# Mutating a minibinder against a minor tail protein

The target, a minor tail protein or one domain of it: MTLVYGTPLVAPPPPVSPWARSGMVWTGWDGSEWNLSDPAGGVFITGDVEGLGMPTHQAWVGESPAVHGQYYRGHVVEPRSVFWPIYLYSDAGTDEWMDLDRAFWRSLQPGKHGKWSVTTLRGGTRSLSCRFVDDGRHAFPRDPMVRGWASYGVTLVADSPFWTGEPVRRTWSDGEESDIFAQRMPLKIVSGSQLGSAKMTNEGDLEAWPVWTIKGPLSSVTVGVDGATVQWNVALTGSDILVIDTDPTVQCAWLNGVDVTSQLGTANFAPIPAGHELPLSLTMAGTGSVEASISPRFYRAW

The starting 69-residue minibinder: MTPREALELAIAALRRRARERADDDDDDAAIEIADFQIKNLEHVFNHFKKRGDPEDREDFVEMAQAIIR

Predicted complex (target, then binder):
Amino acid sequence: MTLVYGTPLVAPPPPVSPWARSGMVWTGWDGSEWNLSDPAGGVFITGDVEGLGMPTHQAWVGESPAVHGQYYRGHVVEPRSVFWPIYLYSDAGTDEWMDLDRAFWRSLQPGKHGKWSVTTLRGGTRSLSCRFVDDGRHAFPRDPMVRGWASYGVTLVADSPFWTGEPVRRTWSDGEESDIFAQRMPLKIVSGSQLGSAKMTNEGDLEAWPVWTIKGPLSSVTVGVDGATVQWNVALTGSDILVIDTDPTVQCAWLNGVDVTSQLGTANFAPIPAGHELPLSLTMAGTGSVEASISPRFYRAW
Amino acid sequence: MTPREALELAIAALRRRARERADDDDDDAAIEIADFQIKNLEHVFNHFKKRGDPEDREDFVEMAQAIIR
């Protein structure tokens, strides 16, 4: 029987404390999970990590020899450098150590993205998409396979440098139509209903771009933020799911997984600014539903 | 230096940096992160102590010194 450490570890049961949920988990591109805050898995962080704090930025400034100081012109936030001091060990022998070492390193690939999740009591779970960069050269006096442990300096990069919090989702549906009298008449679908006072709050440090998930039956739907609207004027059946992703790097719509972006009517994509609660523009004609989802983004892991 | 001395200095460094990262005394997230890092480092120290390999002592001191800076 071979011991496998690439599988997810659940939090150890005892002792239970209010602090026990803080920690760091690496999820590899291959779906393996690594609790880097728990020595029981044999792969864990032993020192200061880098990447938790404010991101670096490149600023442009103006200077004049005749004027004290300088003046600020703008900046761009750089990709985030990440560093883990990793201890990797097994007391179960050389084969077990090698299996653990191979499984961990398979989870780290230069062109493949994993997820670094950091959980704190008040900050919840925030995640960073990372790819491997460099393991740093280590000189050890003895072969790790003989001594049963190795220490690595792992460098990764988050090309998108912001920590993503847990998604915030809100769902709205219109009520049932009712017919007060049981007479057979052609049913009229009255004008679409507005879900007045629908609001969404972005608690992140950066603007958040909603993802709209719209389920039929609807003859039409309009979604948006504070008057900036996106229209879908084609009927949706009760089995139809329309997804609109407003993120500037995406800006697409899918109907049942098929790209239908060119079939949007007006398409004014707008974000919810950092720290704001804004009204949503929601109009639907029918008995379907609309979900808005944002993932707040943060500069720091807490 | 001894491994115990290196451990104590590394723990002090981790705690000091966590306090510098905290916004105020009520913001415990940086301290939460330092606490598990310290527990992990103590685990390595105790693991090396149980193994009793004298060559591990120098390697532990090196590991801890990278934290101390």

The binder had three helices, and helix 2 ran across a site made mostly of target loops and strands. It began beside the target's Leu52, Thr120 and Trp302, passed Met24 and Ser37, and ended against Phe44, Tyr87 and Tyr89. Helix 1 reached the target's Asp48, while helix 3 brought acidic side chains to the target's Arg142, Arg147 and Trp149.

All structures and effects on binding described here were computed, not measured.

## 1. I33M and D56F

Together, I33M in helix 2 and D56F in helix 3 were predicted to weaken binding severely. The binder's Ile33 had nestled among target Leu52, Thr120 and Trp302, and its Asp56 had hydrogen-bonded to target Trp149. Methionine changes the shape at the first site, and phenylalanine cannot supply the bond at the second. The mutant could not be placed reliably, however, so the cause stayed uncertain. The starting design remained the running best.

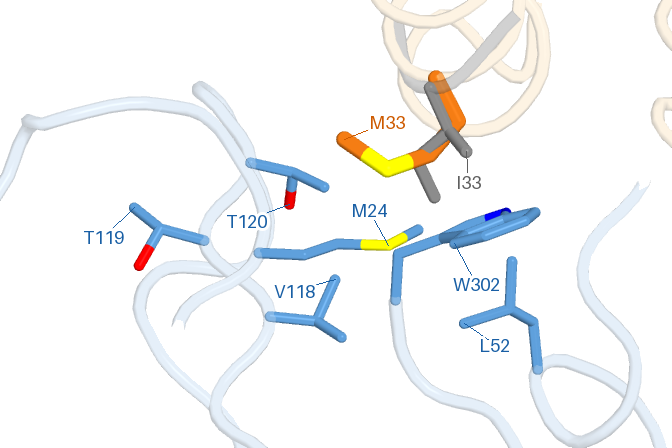
I33M near target Leu52, Thr120 and Trp302, with the old side chain gray, the new one orange and target residues blue. Each close-up shows one of several predicted models, with close polar atoms joined by dashes; only those that persist from model to model count as bonds in the text.

## 2. E32G and D56Y

With E32G and D56Y, computed binding went down. In helix 2, Glu32 had hydrogen-bonded to target Ser22 and the Leu121 backbone, whereas glycine only grazed the surface. The binder's Tyr56 gave up the contact with target Trp149. Either loss, or glycine's tendency to loosen helices, may have outweighed a new salt bridge from binder Arg51 to target Asp91.

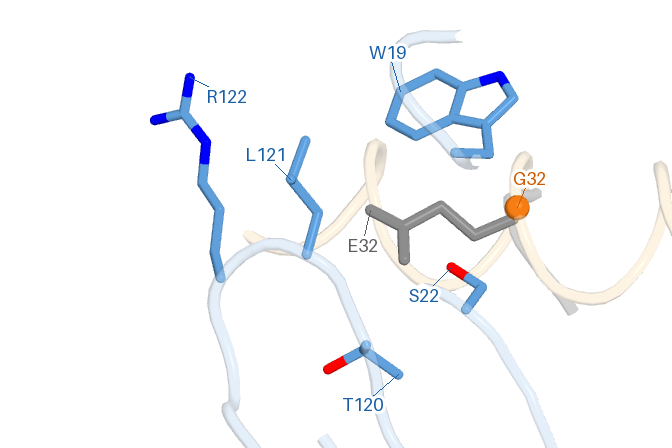
E32G beside target Trp19, Ser22, Thr120 and Leu121.

## 3. A29V and D53S

The mutant carrying A29V and D53S was expected to be a weaker binder. Val29, early in helix 2, kept alanine's contacts and added target Arg122. In the loop before helix 3, however, Ser53 lost aspartate's salt bridge to target Arg142, and binder Glu55 lost its own bridge to that arginine. Poorer charge pairing is a plausible cause, though neither mutation was tested alone.

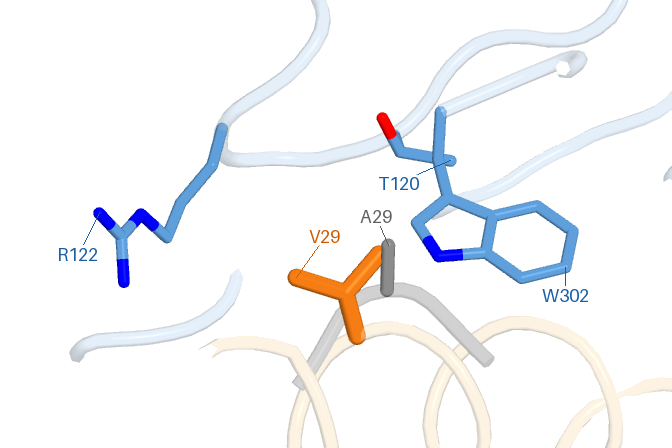
A29V beside target Thr120, Arg122 and Trp302.

## 4. L14A

L14A in helix 1 was predicted to be very damaging. The binder's Leu14 had only brushed target Asp48, and the mutant had no dependable placement, so contacts do not explain the result. The small alanine may have left the helical bundle poorly supported.

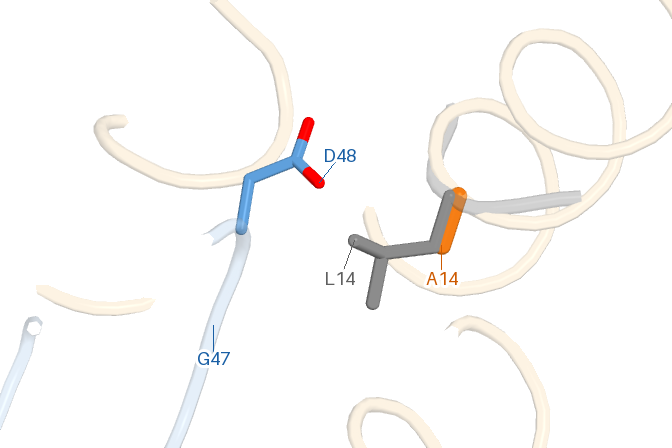
L14A, laid onto the earlier design's pose, near target Gly47 and Asp48.

## 5. F36M

F36M in helix 2 was predicted to strengthen binding. The binder's Phe36 had lain against target Gly23, Met24 and Ser37, and methionine kept Met24 and Ser37. With no new partner to explain the gain, a flexible chain may simply have fitted better than a rigid ring. This mutant became the running best.

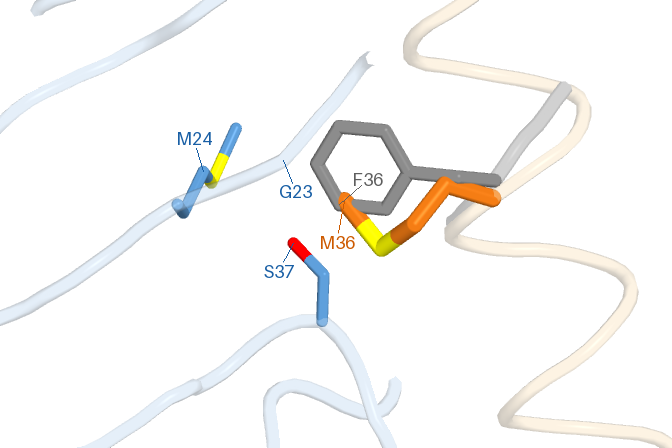
F36M against target Gly23, Met24 and Ser37.

## 6. I33Y and V44M

I33Y and V44M, both in helix 2, sent computed binding sharply down. The binder's Ile33 had sat among target Met24, Leu52, Thr120 and Trp302, and its Val44 against target Phe44 and Tyr87. The larger replacements may have crowded these sites, but no trustworthy complex emerged to show it.

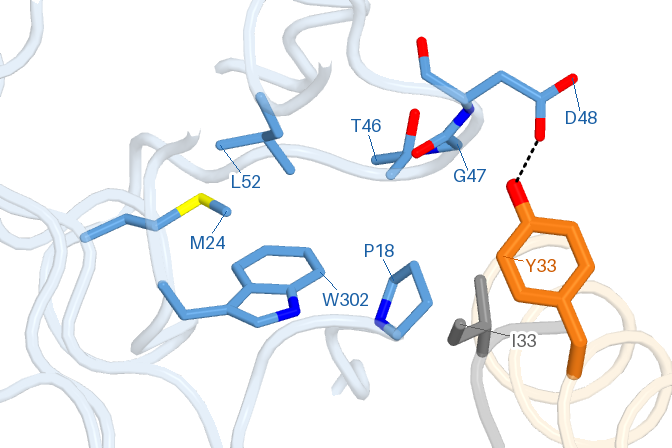
I33Y among target Met24, Leu52 and Trp302.

## 7. L14T and H43F

With L14T and H43F, computed binding went up, and both were carried forward. In helix 2, Phe43 retained histidine's contacts with target Pro39 and Phe44 and replaced a hydrogen bond to Tyr89 with packing. A nonpolar ring plausibly suits that aromatic patch, although its effect was not isolated.

The binder's Thr14 lost contact with target Asp48, and its Arg21 lost a salt bridge there. Given mutant 4, threonine may have provided support that alanine could not.

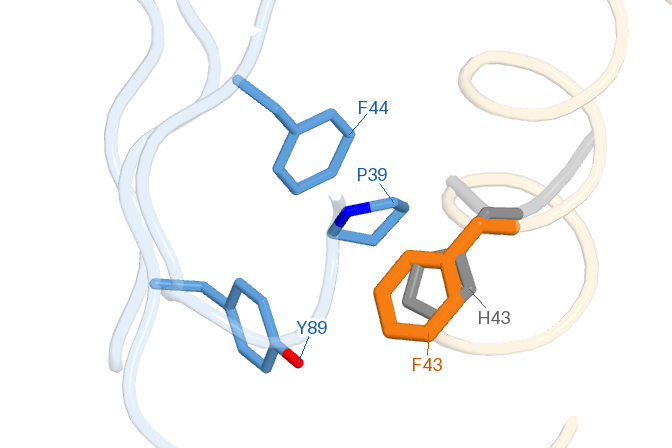
H43F against target Pro39, Phe44 and Tyr89.

## 8. F48I and M63I

The pair F48I and M63I was predicted to be advantageous and joined the running best. Phe48 in helix 2 had by then no stable target contact, whereas isoleucine reached target Trp149. In helix 3, Ile63 exchanged methionine's contact with target Tyr87 for Phe140, Trp149 and Ser151. Compact, branched side chains may fit well around the tryptophan, though the credit cannot be divided. Elsewhere, binder Arg21 regained its bridge to target Asp48, and binder Asn40 bonded to the backbone of target Ser37.

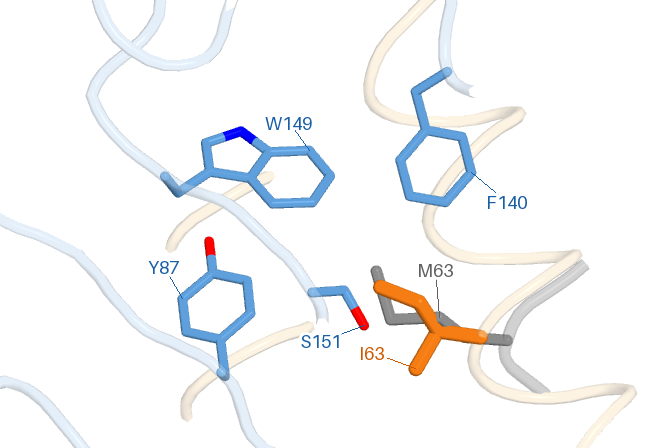
M63I among target Tyr87, Phe140, Trp149 and Ser151.

## 9. R21A and A30L

R21A and A30L left computed binding about level and were not kept. In helix 1, Ala21 lost arginine's contacts with target Asp48 and Trp302. In helix 2, Leu30 touched that tryptophan as alanine had, while Ile33 no longer did. Either the arginine contributed little or the leucine compensated.

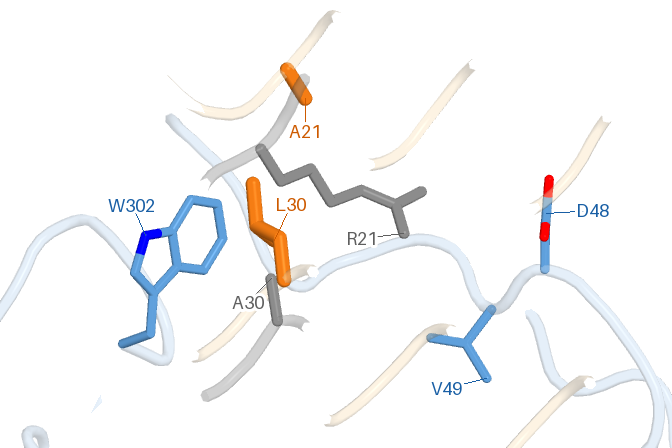
R21A and A30L near target Asp48, Val49 and Trp302.

## 10. K39R

K39R in helix 2 was predicted to be tolerated, without displacing the running best. Neither side chain engaged the target consistently. The bridge from binder Arg21 to target Asp48 disappeared again, suggesting that it was dispensable.

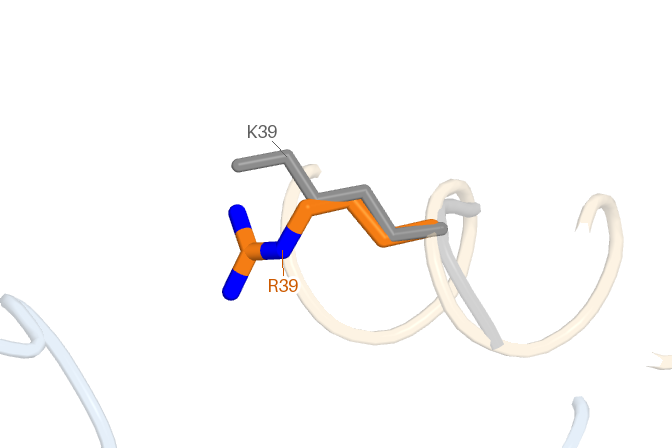
K39R, with no target residue close enough to be drawn.

## 11. R21N and V44I

Combining R21N with V44I was predicted to weaken binding. The binder's Asn21 lost target Asp48 and Trp302 and only skimmed Arg300. Its Ile44 kept valine's target partners, Phe44, Thr46 and Tyr87, but its Asn40 lost the bond to target Ser37. Since removing Arg21 had been tolerated in mutant 9, crowding by isoleucine's extra carbon is a reasonable but unproven explanation.

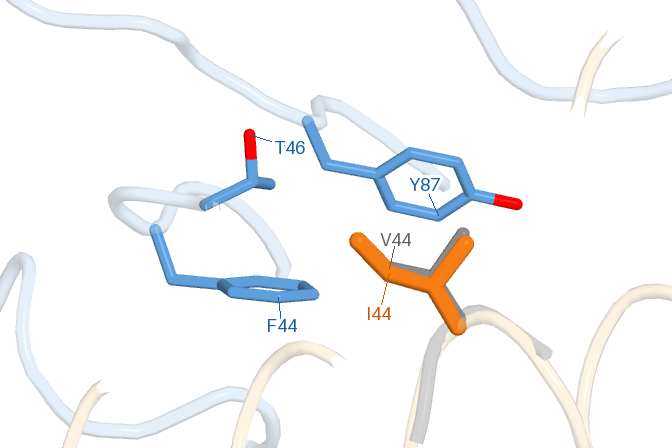
V44I against target Phe44, Thr46 and Tyr87.

## 12. E32P and I33V

Computed binding went down with E32P and I33V. The binder's Pro32 met target Pro18 and Trp19, with a backbone hydrogen bond to the latter, but lost Thr120 and Leu121. Its Val33 also traded contacts, gaining target Trp19 while losing Met24 and Thr120. Proline may have distorted helix 2, or valine may have underfilled the site.

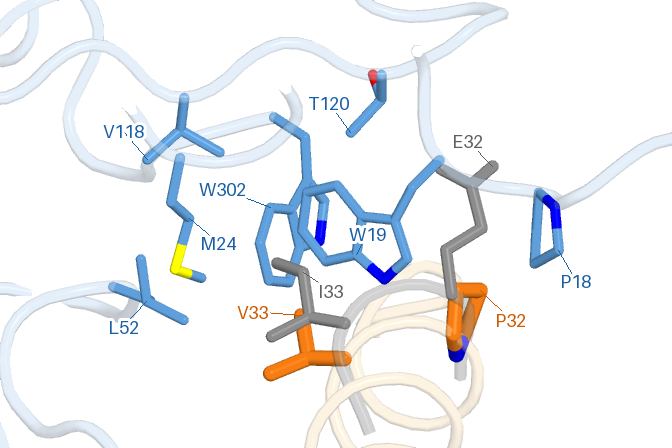
E32P and I33V near target Pro18, Trp19, Leu52 and Trp302.

## 13. D56W

D56W made little difference to computed binding and was not retained. The binder's Asp56 had formed a salt bridge with target Arg147 and a hydrogen bond with Trp149, while tryptophan found no lasting partner. Exposed polar bonds often yield little because water competes for them. The result hints that the other mutations mattered more in mutants 1 and 2, although the backgrounds differed.

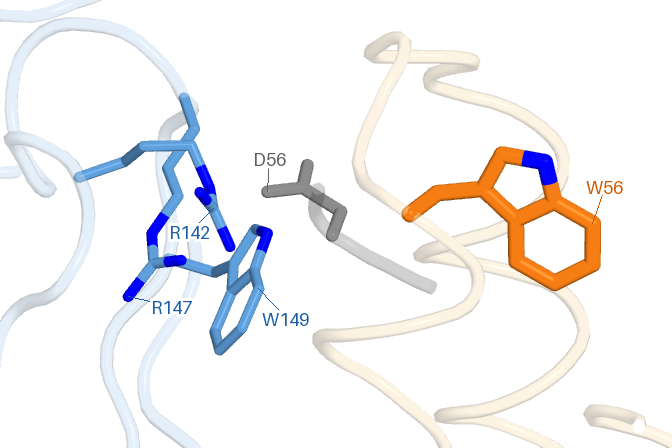
D56W near target Arg142, Arg147 and Trp149.

## 14. R51K

R51K, at the end of helix 2, was predicted to be neutral, so the running best stood. Lysine preserved the salt bridge to target Asp91 and the hydrogen bond to the Arg147 backbone, and also touched Trp149. Either positive side chain appeared to serve.

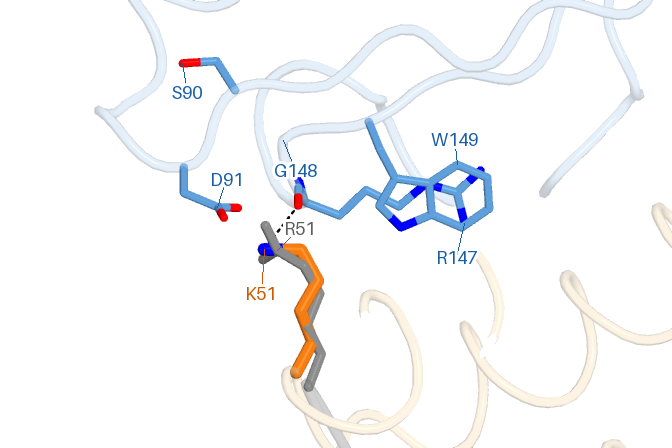
R51K beside target Asp91, Arg147 and Trp149.

## 15. E32D and K50R

The mutant with E32D and K50R was expected to bind about as well as the running best, which stayed in place. The binder's shorter Asp32 touched target Ala20 instead of Trp19, Thr120 and Leu121, so glutamate's particular contacts seemed replaceable. Position 50 in helix 2 had no persistent target contact before or after.

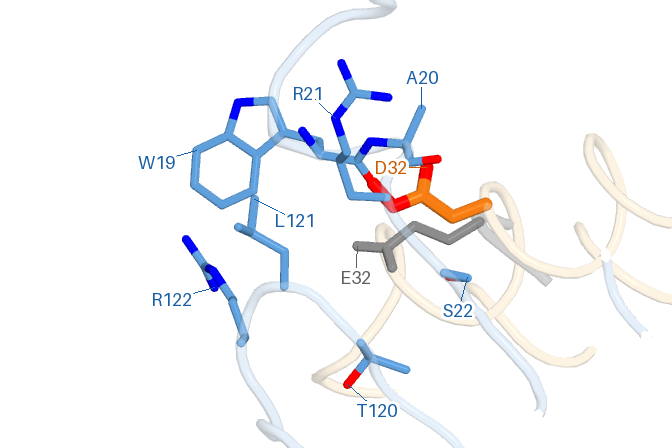
E32D near target Trp19, Ala20, Thr120 and Leu121.

## 16. R21E and Q37V

R21E with Q37V left computed binding essentially unchanged, and neither was adopted. The binder's Glu21 lost target Asp48 and Trp302. In helix 2, Val37 still rested on target Gly47 but lacked glutamine's hydrogen bond to its backbone. Binder Asp27 also exchanged bonds to target Arg300 and Trp302 for contact with Arg122. The contacts do not reveal why these losses cost so little.

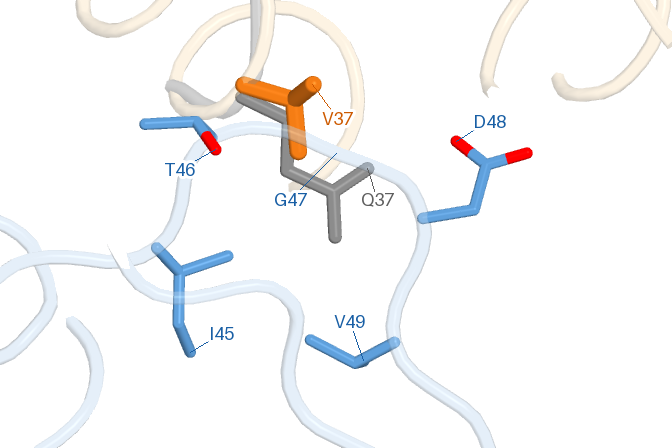
Q37V beside target Thr46, Gly47 and Asp48.

## The final design

The overall best was mutant 8, carrying L14T, F36M, H43F, F48I and M63I. Its interface was modelled with confidence, and it was expected to be a far stronger binder than the starting design.

Its sequence: MTPREALELAIAATRRRARERADDDDDDAAIEIADMQIKNLEFVFNHIKKRGDPEDREDFVEIAQAIIR

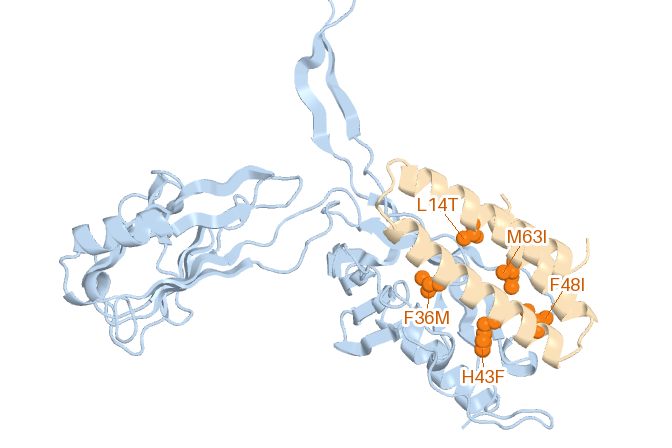
The final complex, with the target pale blue, the binder pale orange and side chains that differ from the start as orange spheres.

## What this target wants

The predictions favor well-fitted nonpolar side chains along helix 2: isoleucine at 33 by target Leu52 and Trp302, flexible methionine at 36 by target Met24, and phenylalanine at 43 with valine at 44 on the target's aromatic patch. They also favor the binder's Ile48 and Ile63 together around target Trp149.

The favored design kept a positive side chain at 51 for target Asp91 and an acidic one at 53 for target Arg142. Its Asn40 bonded to the target backbone but was never varied. Polar contacts from binder positions 21, 32, 37 and 56 could be given up in some mutants at little predicted cost.

The predictions argue most directly against alanine at binder position 14. On evidence from paired mutations only, they also discourage replacing Ile33, enlarging Val44, putting glycine or proline at 32, and combining A29V with loss of the charge at 53.